Biochemist: The target is a 5-formyltetrahydrofolate cyclo-ligase from Bacillota: MEKRDFIGKQALRNRYLGYRNSLSAGERKKKSERIWELLKQQEVFQSAQAVLVYMDYRSEVMTTGLVEELLAAGEKKVFAPRVCGMDIRFYEIGSMEDLIVGYQGIREPREDSQKLFSQKEEGEAKCLVLTPGAVFDRERGRMGYGKGFYDRFLAAFPGISSVALAFDCQIAKKIPVEAHDKRPDMIITETGVIGYDE

The starting binder is a nanobody, numbered sequentially like the target: EVQLVESGGGLVQAGGFLRLSCELRGSTLSDYVMAWFRQAPGKEREFVAGMDKYAFYAEFVKGRFTISRDNAKSTVYLQMSSLKPEDTAIYFCARFDREVLEEELSESAYWGRGTQVTVSS

Computed backbone of the complex, before any changes:
Amino acid sequence: MEKRDFIGKQALRNRYLGYRNSLSAGERKKKSERIWELLKQQEVFQSAQAVLVYMDYRSEVMTTGLVEELLAAGEKKVFAPRVCGMDIRFYEIGSMEDLIVGYQGIREPREDSQKLFSQKEEGEAKCLVLTPGAVFDRERGRMGYGKGFYDRFLAAFPGISSVALAFDCQIAKKIPVEAHDKRPDMIITETGVIGYDE
Amino acid sequence: EVQLVESGGGLVQAGGFLRLSCELRGSTLSDYVMAWFRQAPGKEREFVAGMDKYAFYAEFVKGRFTISRDNAKSTVYLQMSSLKPEDTAIYFCARFDREVLEEELSESAYWGRGTQVTVSS
């Protein structure tokens, strides 16, 4: 029954978020830096000309340092997300000062139609989105926080390459996946890469 | 036969405290996820707190509730503090198998009958 399935998903999501929340600040930082190292080794990252990257919130894999590195290098366009109603939209940023504290304390770019990510306006440029999530499995199943933001984004941009950033403690044996759930092409944890079956 | 028996509910004024208990009969607590859910009138049952090796909580808890266990008594507790009228609900104890992670998770769980918590303003 759908009601019972919903309850099971709540239990699963909260359980694995609890595991993530148990990481100390030092552990989280070290593991996040290892994840960044692994990401930089991937062809999908190296060839990307535009990187759409979430700003870390609470116990997520940290991204602030990665964004700072990308902006300082100046080799790739960097886009950050903003919650807009029921969806997320990504806006190009040039520095950390382009981010303001927004909904629930998450740093977000200002709305600016000239900075809005559009795959058409990026032309033939390769684009990569880095996604968060609550729970993953080794078949690249992904469970978000319950709002569907990234599932709808990936559905709207079906050609975009996607890499989820997660800690090992967020990897379950198997998670429930529905038809509208979107699998990232790759998941990177501090110990390795869960890739698309090649 | 596995059975879960909740107790400790009741009527309390806002700002008050309650300690809910859940005795697990016919099994031990180890190797399982033990959880508390609640259901207010006209609402869906929602997760409150759970534990296996670690305790974990719904965001609305915000440090007001603490889940704990006593393995010798096969009992799980929910210490509730700073109670609000919004916490009024039937509270259910559940046991989940750690290895059942599919859409059938709730069907494989064992549930108690629940204990009523009512918080007056």

Where do they meet?

Structural biologist: Mainly along a target helix bearing Ile7, Ala11, Asn14, Arg15 and Tyr19. The binder's framework covers Ile7, its CDR2 loop meets Asn14, Arg15 and Tyr19, and CDR3 reaches from Arg4 to Lys174. Every structure and outcome here comes from computation, not measurement.

Biochemist: Does Phe56Pro + Tyr57Leu + Glu107Val gain or lose affinity against the starting design?

Structural biologist: It is predicted to lose a great deal, and has no reliable pose. Phe56 in CDR2 lay against the target's Asn14 and Arg15, Tyr57 grazed Asn14, and Glu107 in CDR3 paired with Arg4. Losing two rings and a salt bridge could all matter.

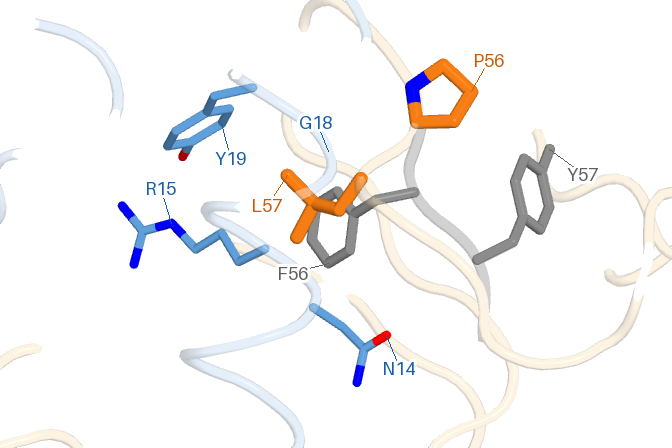
Phe56Pro + Tyr57Leu overlaid on the earlier pose near target Asn14 and Arg15, with old side chains gray, new ones orange and target residues blue. Here and below, any dashes link polar atoms that lie close in one sampled model; the description keeps to bonds found in a majority of the models.

Biochemist: Does binding survive Asp52Val + Glu99Trp + Glu103His intact?

Structural biologist: No, predicted binding weakens sharply, leaving the placement uncertain. Asp52 in CDR2 made a salt bridge to the target's Arg15 and a hydrogen bond to Tyr19; valine's side chain can do neither. The two CDR3 glutamates made little or no contact.

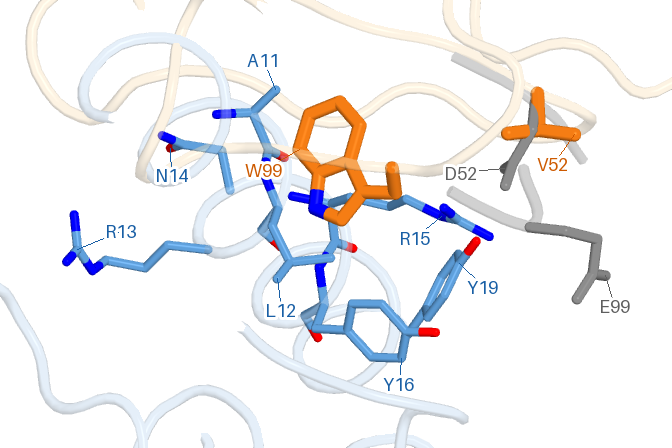
Glu99Trp + Asp52Val overlaid on the earlier pose near target Arg15 and Tyr19.

Biochemist: What does Asp52Gly + Leu101Val + Glu104Ala do to affinity?

Structural biologist: It lowers predicted affinity greatly, with no dependable pose. In CDR3, Leu101 only brushed the target's Lys174 and Glu104 had no lasting contact, so I suspect the loss of Asp52.

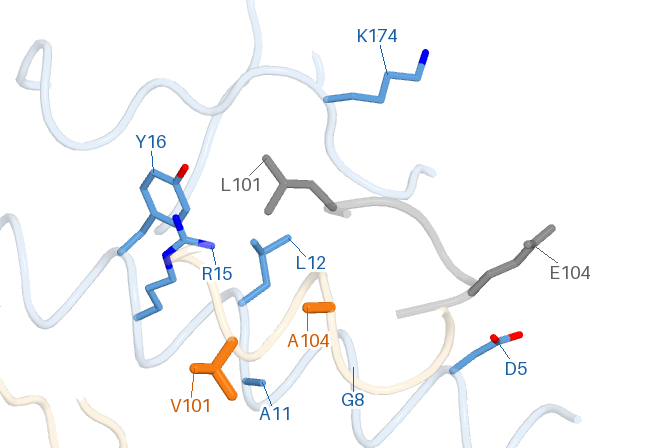
Leu101Val + Glu104Ala overlaid on the earlier pose near target Leu12 and Lys174.

Biochemist: Following Asp52Gly + Phe56Leu + Leu101Gln, how does the binder compare?

Structural biologist: It is expected to bind far worse and cannot be placed reliably. Glycine removes Asp52's polar group, while leucine lacks the flat face that Phe56 offered the target's Asn14 and Arg15. Either could be responsible.

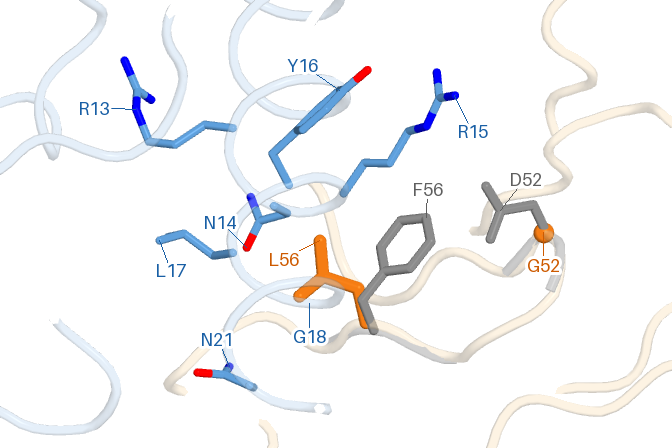
Phe56Leu + Asp52Gly overlaid on the earlier pose near target Asn14 and Arg15.

Biochemist: Tell me plainly whether Val33Ile + Arg98Glu + Glu99Tyr helps or harms.

Structural biologist: It harms predicted binding severely, and no clear pose emerges. Val33 in CDR1 and Arg98 in CDR3 both leaned on the target's Arg15, with Arg98 also making a backbone hydrogen bond. Removing a positive charge beside Arg15 sounds favorable, but evidently is not enough in this combination.

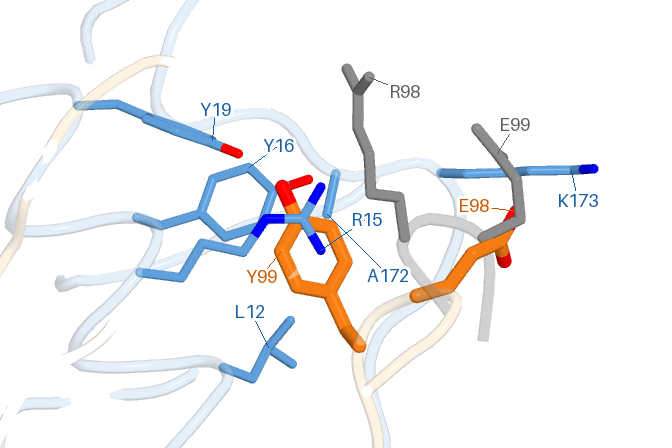
Glu99Tyr + Arg98Glu overlaid on the earlier pose near target Arg15 and Lys173.

Biochemist: Does Tyr54Val + Leu101Asp + Leu105Ile + Ser106Asp gain or lose affinity?

Structural biologist: It gains predicted affinity and becomes the best design so far. Val54 still touches the target's Tyr19, Ile105 still covers Gly8, and Asp101 remains marginal. Asp106 keeps a hydrogen bond to the backbone of the target's Asp5 but loses the one to Arg4. Extra negative charge may suit this basic surface, though the contacts show no obvious gain.

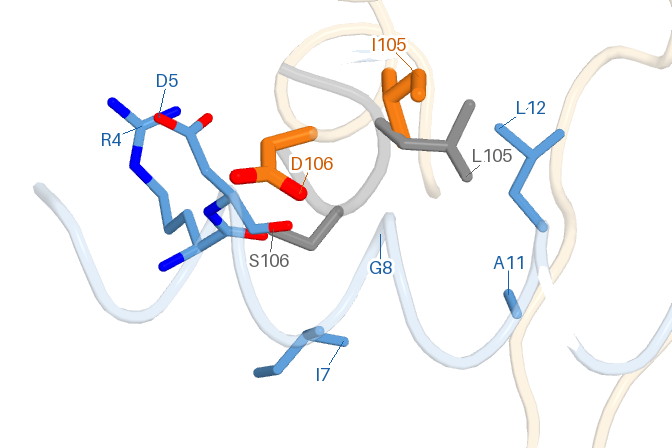
Ser106Asp + Leu105Ile beside target Arg4, Asp5 and Gly8.

Biochemist: Does binding survive Val54His + Phe56Trp + Ile105Thr intact?

Structural biologist: No, modelled binding falls steeply and the pose becomes unreliable. Tryptophan may be too bulky against the target's Asn14 and Arg15, while histidine and threonine bring polarity to the contacts with Tyr19 and Gly8.

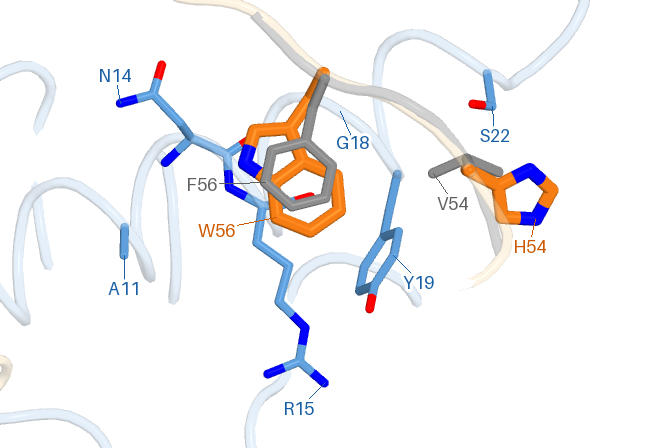
Phe56Trp + Val54His overlaid on the earlier pose near target Asn14, Arg15 and Tyr19.

Biochemist: What does Ala55Ser + Phe96Trp + Glu103Ser do to affinity?

Structural biologist: It raises predicted affinity, making this the best design so far. Trp96 keeps the contact with the target's Ala11 using a larger ring, Ser103 newly reaches Pro176, and Ser55 stays clear. At the target's Arg15, Arg98 gives up its hydrogen bond and close approach, while Glu102 forms a salt bridge. Exchanging repulsion for attraction plausibly helps, though no single mutation can take the credit.

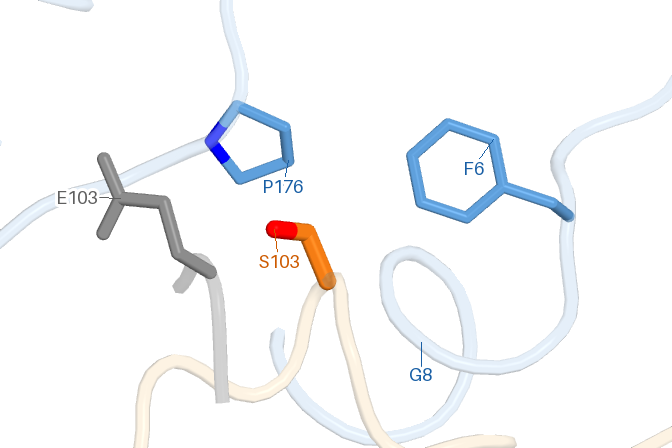
Glu103Ser near target Phe6 and Pro176, with the old binder overlaid on the new pose.

Biochemist: Following Val54Tyr + Arg98Lys + Ser103Glu + Asp106Ser, how does it compare with the best design so far?

Structural biologist: It is predicted to bind worse. Tyr54 trades the target's Gly18 for Ser22, Lys98 makes a backbone hydrogen bond to Arg15, and Ser106 touches Arg4. However, Glu103 loses the target's Pro176 and Glu102 loses its salt bridge to Arg15, which may outweigh those additions.

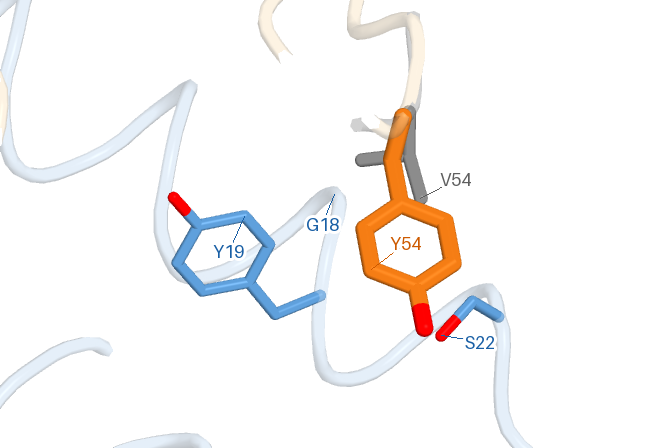
Val54Tyr beside target Gly18, Tyr19 and Ser22.

Biochemist: Does Arg98Lys + Glu104Lys + Ser108Asn help or harm?

Structural biologist: It helps predicted binding and is now the best design so far. Lys98, like the arginine, only skims the target's Arg15 and Tyr19, and positions 104 and 108 make no lasting contact. The effect may be indirect, through CDR3's shape: Glu99 gains a salt bridge to the target's Lys173, although Asp52 loses its bridge to Arg15.

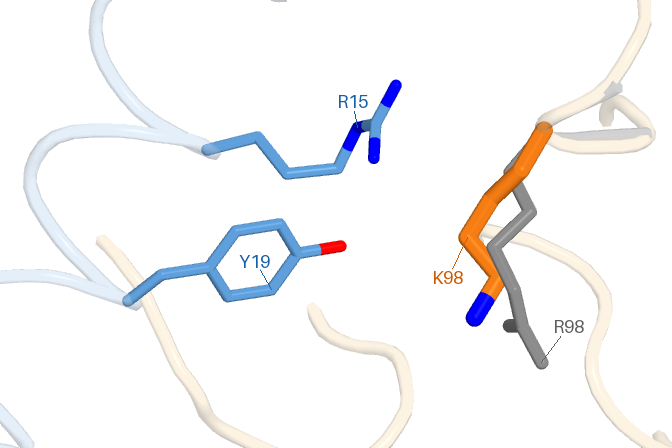
Arg98Lys beside target Arg15 and Tyr19.

Biochemist: Does Val54Trp + Glu102Asp + Ser103Phe + Asp106Gly gain or lose affinity?

Structural biologist: It loses heavily in the prediction. Trp54 adds the target's Ser22, Asp102 still pairs with Arg15, and Phe103 shifts from Phe6 to Ile175 while keeping Pro176. But Glu99 parts from the target's Lys173, and framework Trp111 from Ile7. Added bulk and a flexible glycine may unsettle the fit.

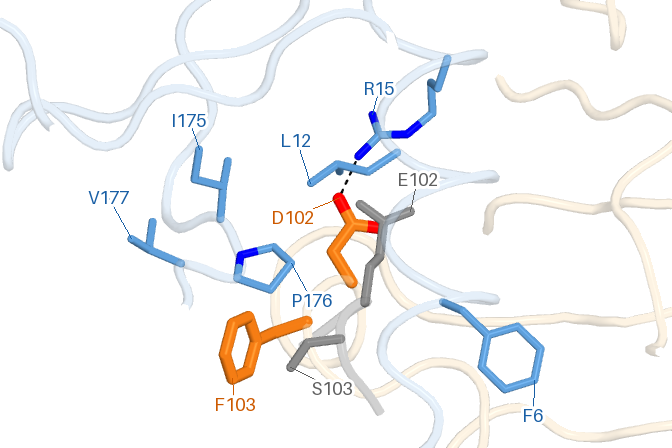
Ser103Phe + Glu102Asp near target Arg15, Ile175 and Pro176.

Biochemist: Does binding survive Val54Glu + Phe56Tyr + Asp106Asn intact?

Structural biologist: No, it is predicted to weaken. Glu54 adds the target's Ser22, Tyr56 keeps the ring's contacts, and Asn106 meets Arg4 and Ile7. Salt bridges even form to the target's Lys3, Arg4 and Arg15. Yet Ser103 leaves the target's Phe6 and Ile105 leaves Ile7, so that packing may be worth more than extra charge pairs.

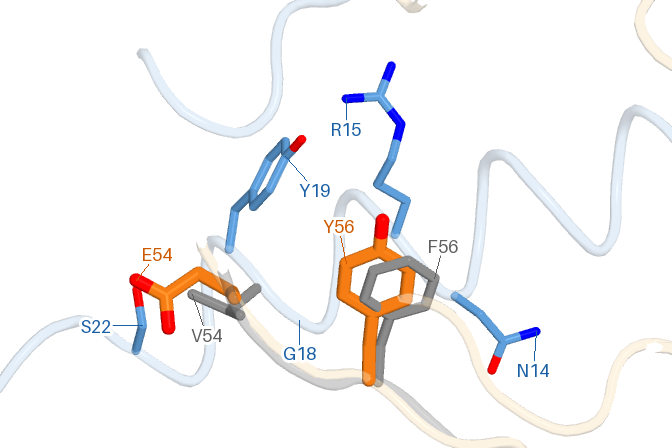
Phe56Tyr + Val54Glu beside target Asn14, Arg15, Tyr19 and Ser22.

Biochemist: What does Val33Asp + Asp52Val + Tyr57Thr + Glu99Ile do to affinity?

Structural biologist: It lowers predicted affinity drastically, with no trustworthy pose. The new side chains cannot reproduce Asp52's hydrogen bond to the target's Tyr19 or Glu99's bridge to Lys173. An acid at position 33, previously touching Arg15, does not compensate.

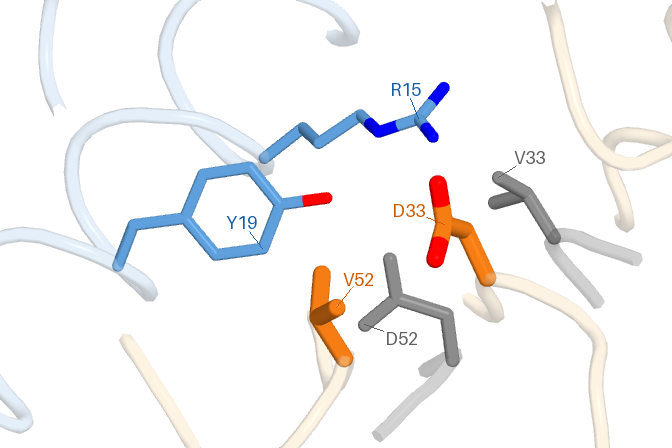
Asp52Val + Val33Asp near target Arg15 and Tyr19.

Biochemist: Following Val54Tyr + Ser103Glu + Ile105Leu, how does the binder compare?

Structural biologist: It is expected to bind comparably, so the best design so far stands. Tyr54 adds the target's Ser22, while Leu105 keeps Gly8 but loses Ile7. This time Glu103 holds Phe6 and Pro176, suggesting that serine is not essential for that contact.

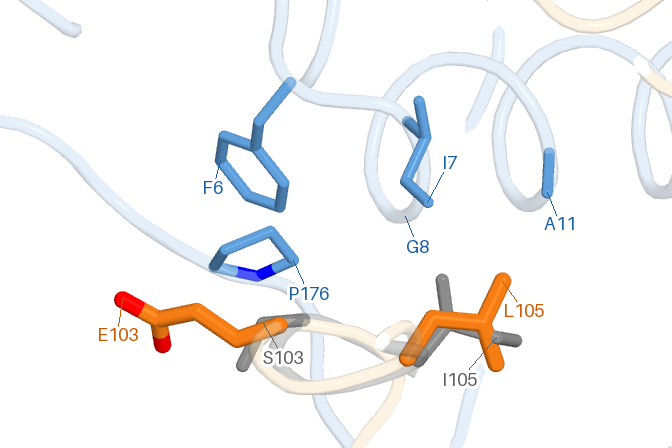
Ser103Glu + Ile105Leu near target Phe6, Ile7, Gly8 and Pro176.

Biochemist: Does Ala58Gly + Ile105Met + Asp106Glu help or harm?

Structural biologist: It harms predicted binding. Met105 loses the target's Ile7, though Glu106 now touches it. Glu59 also loses its salt bridge to the target's Arg58, and Ser103 leaves Phe6. The binder's new glycine may loosen the backbone next to Glu59.

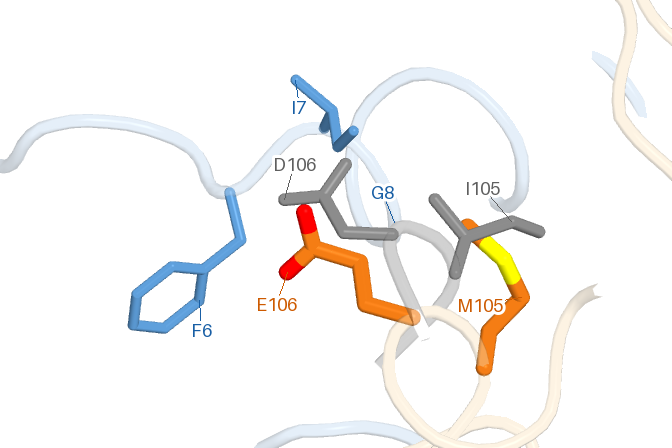
Ile105Met + Asp106Glu beside target Phe6, Ile7 and Gly8.

Biochemist: Does Val33His + Lys53Val + Phe56Tyr + Ser103Gly gain or lose affinity?

Structural biologist: It loses predicted affinity. His33, Val53 and Tyr56 keep their predecessors' partners, but Gly103 only grazes the target's Pro176 loop. Glu99 also releases the target's Lys173, and Ile105 releases Ile7. New polar links to the target's Arg4 and Gly8 apparently cannot make up for this.

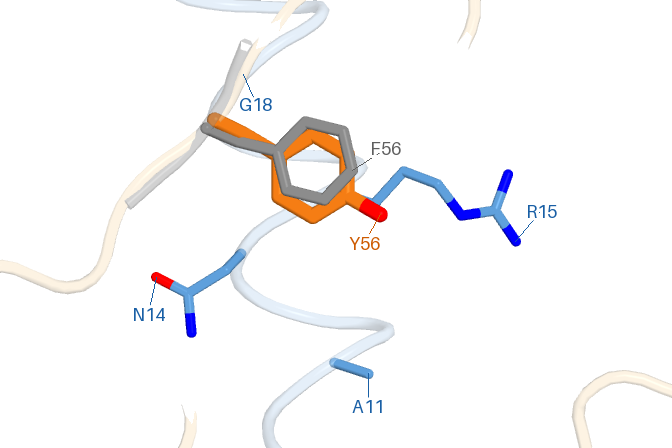
Phe56Tyr beside target Asn14 and Arg15.

Biochemist: Does binding survive Asp52His + Val54Leu + Tyr57Ser + Asp106Ser intact?

Structural biologist: No, predicted binding drops sharply and the pose is unresolved. Asp52 and Val54 both held the target's Tyr19, and their larger replacements may not fit. Tyr57 and Asp106 had little contact, though they could support their loops.

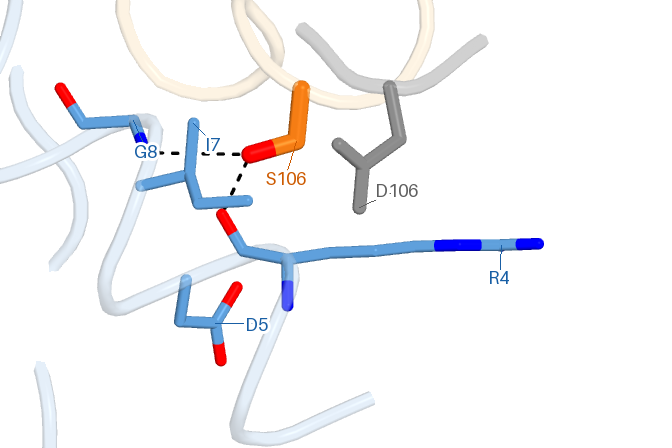
Asp106Ser near target Arg4, Asp5 and Ile7.

Biochemist: Which design is best overall?

Structural biologist: The one carrying Tyr54Val + Ala55Ser + Phe96Trp + Arg98Lys + Leu101Asp + Glu103Ser + Glu104Lys + Leu105Ile + Ser106Asp + Ser108Asn. It is predicted to bind far better than the start, with a confidently modelled interface.

Its sequence is: EVQLVESGGGLVQAGGFLRLSCELRGSTLSDYVMAWFRQAPGKEREFVAGMDKVSFYAEFVKGRFTISRDNAKSTVYLQMSSLKPEDTAIYFCARWDKEVDESKIDENAYWGRGTQVTVSS

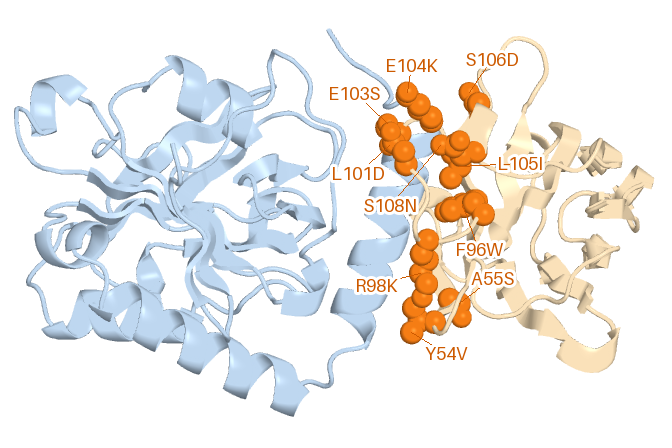
The final complex, target pale blue and binder pale orange, with side chains that differ from the start as orange spheres.

Biochemist: So what does this target want from a binder?

Structural biologist: The predictions favor hydrophobic cover along its helix. The binder's Phe37, Ile105 and Trp111 surround the target's Ile7, while the rings of Phe47, Trp96 and Phe56 cover the stretch from Gln10 to Arg15, where Val33 also sits. Asp52 hydrogen-bonds to the target's Tyr19, with Val54 packing alongside, and Ser103 meets the target's Phe6 and Pro176.

They also favor well-placed acids: the binder's Glu46, Glu59, Glu99 and Glu102 pair with the target's Arg4, Arg58, Lys173 and Arg15, respectively.

They argue against crowding the target's Arg15 with positive charge or trading packing for extra salt bridges. Every variant replacing the binder's Val33, Asp52, Phe56, Tyr57 or Glu99 fares worse in the predictions. Those mutations always come with others, so no position is proven essential, but the cautious choice is to keep them all.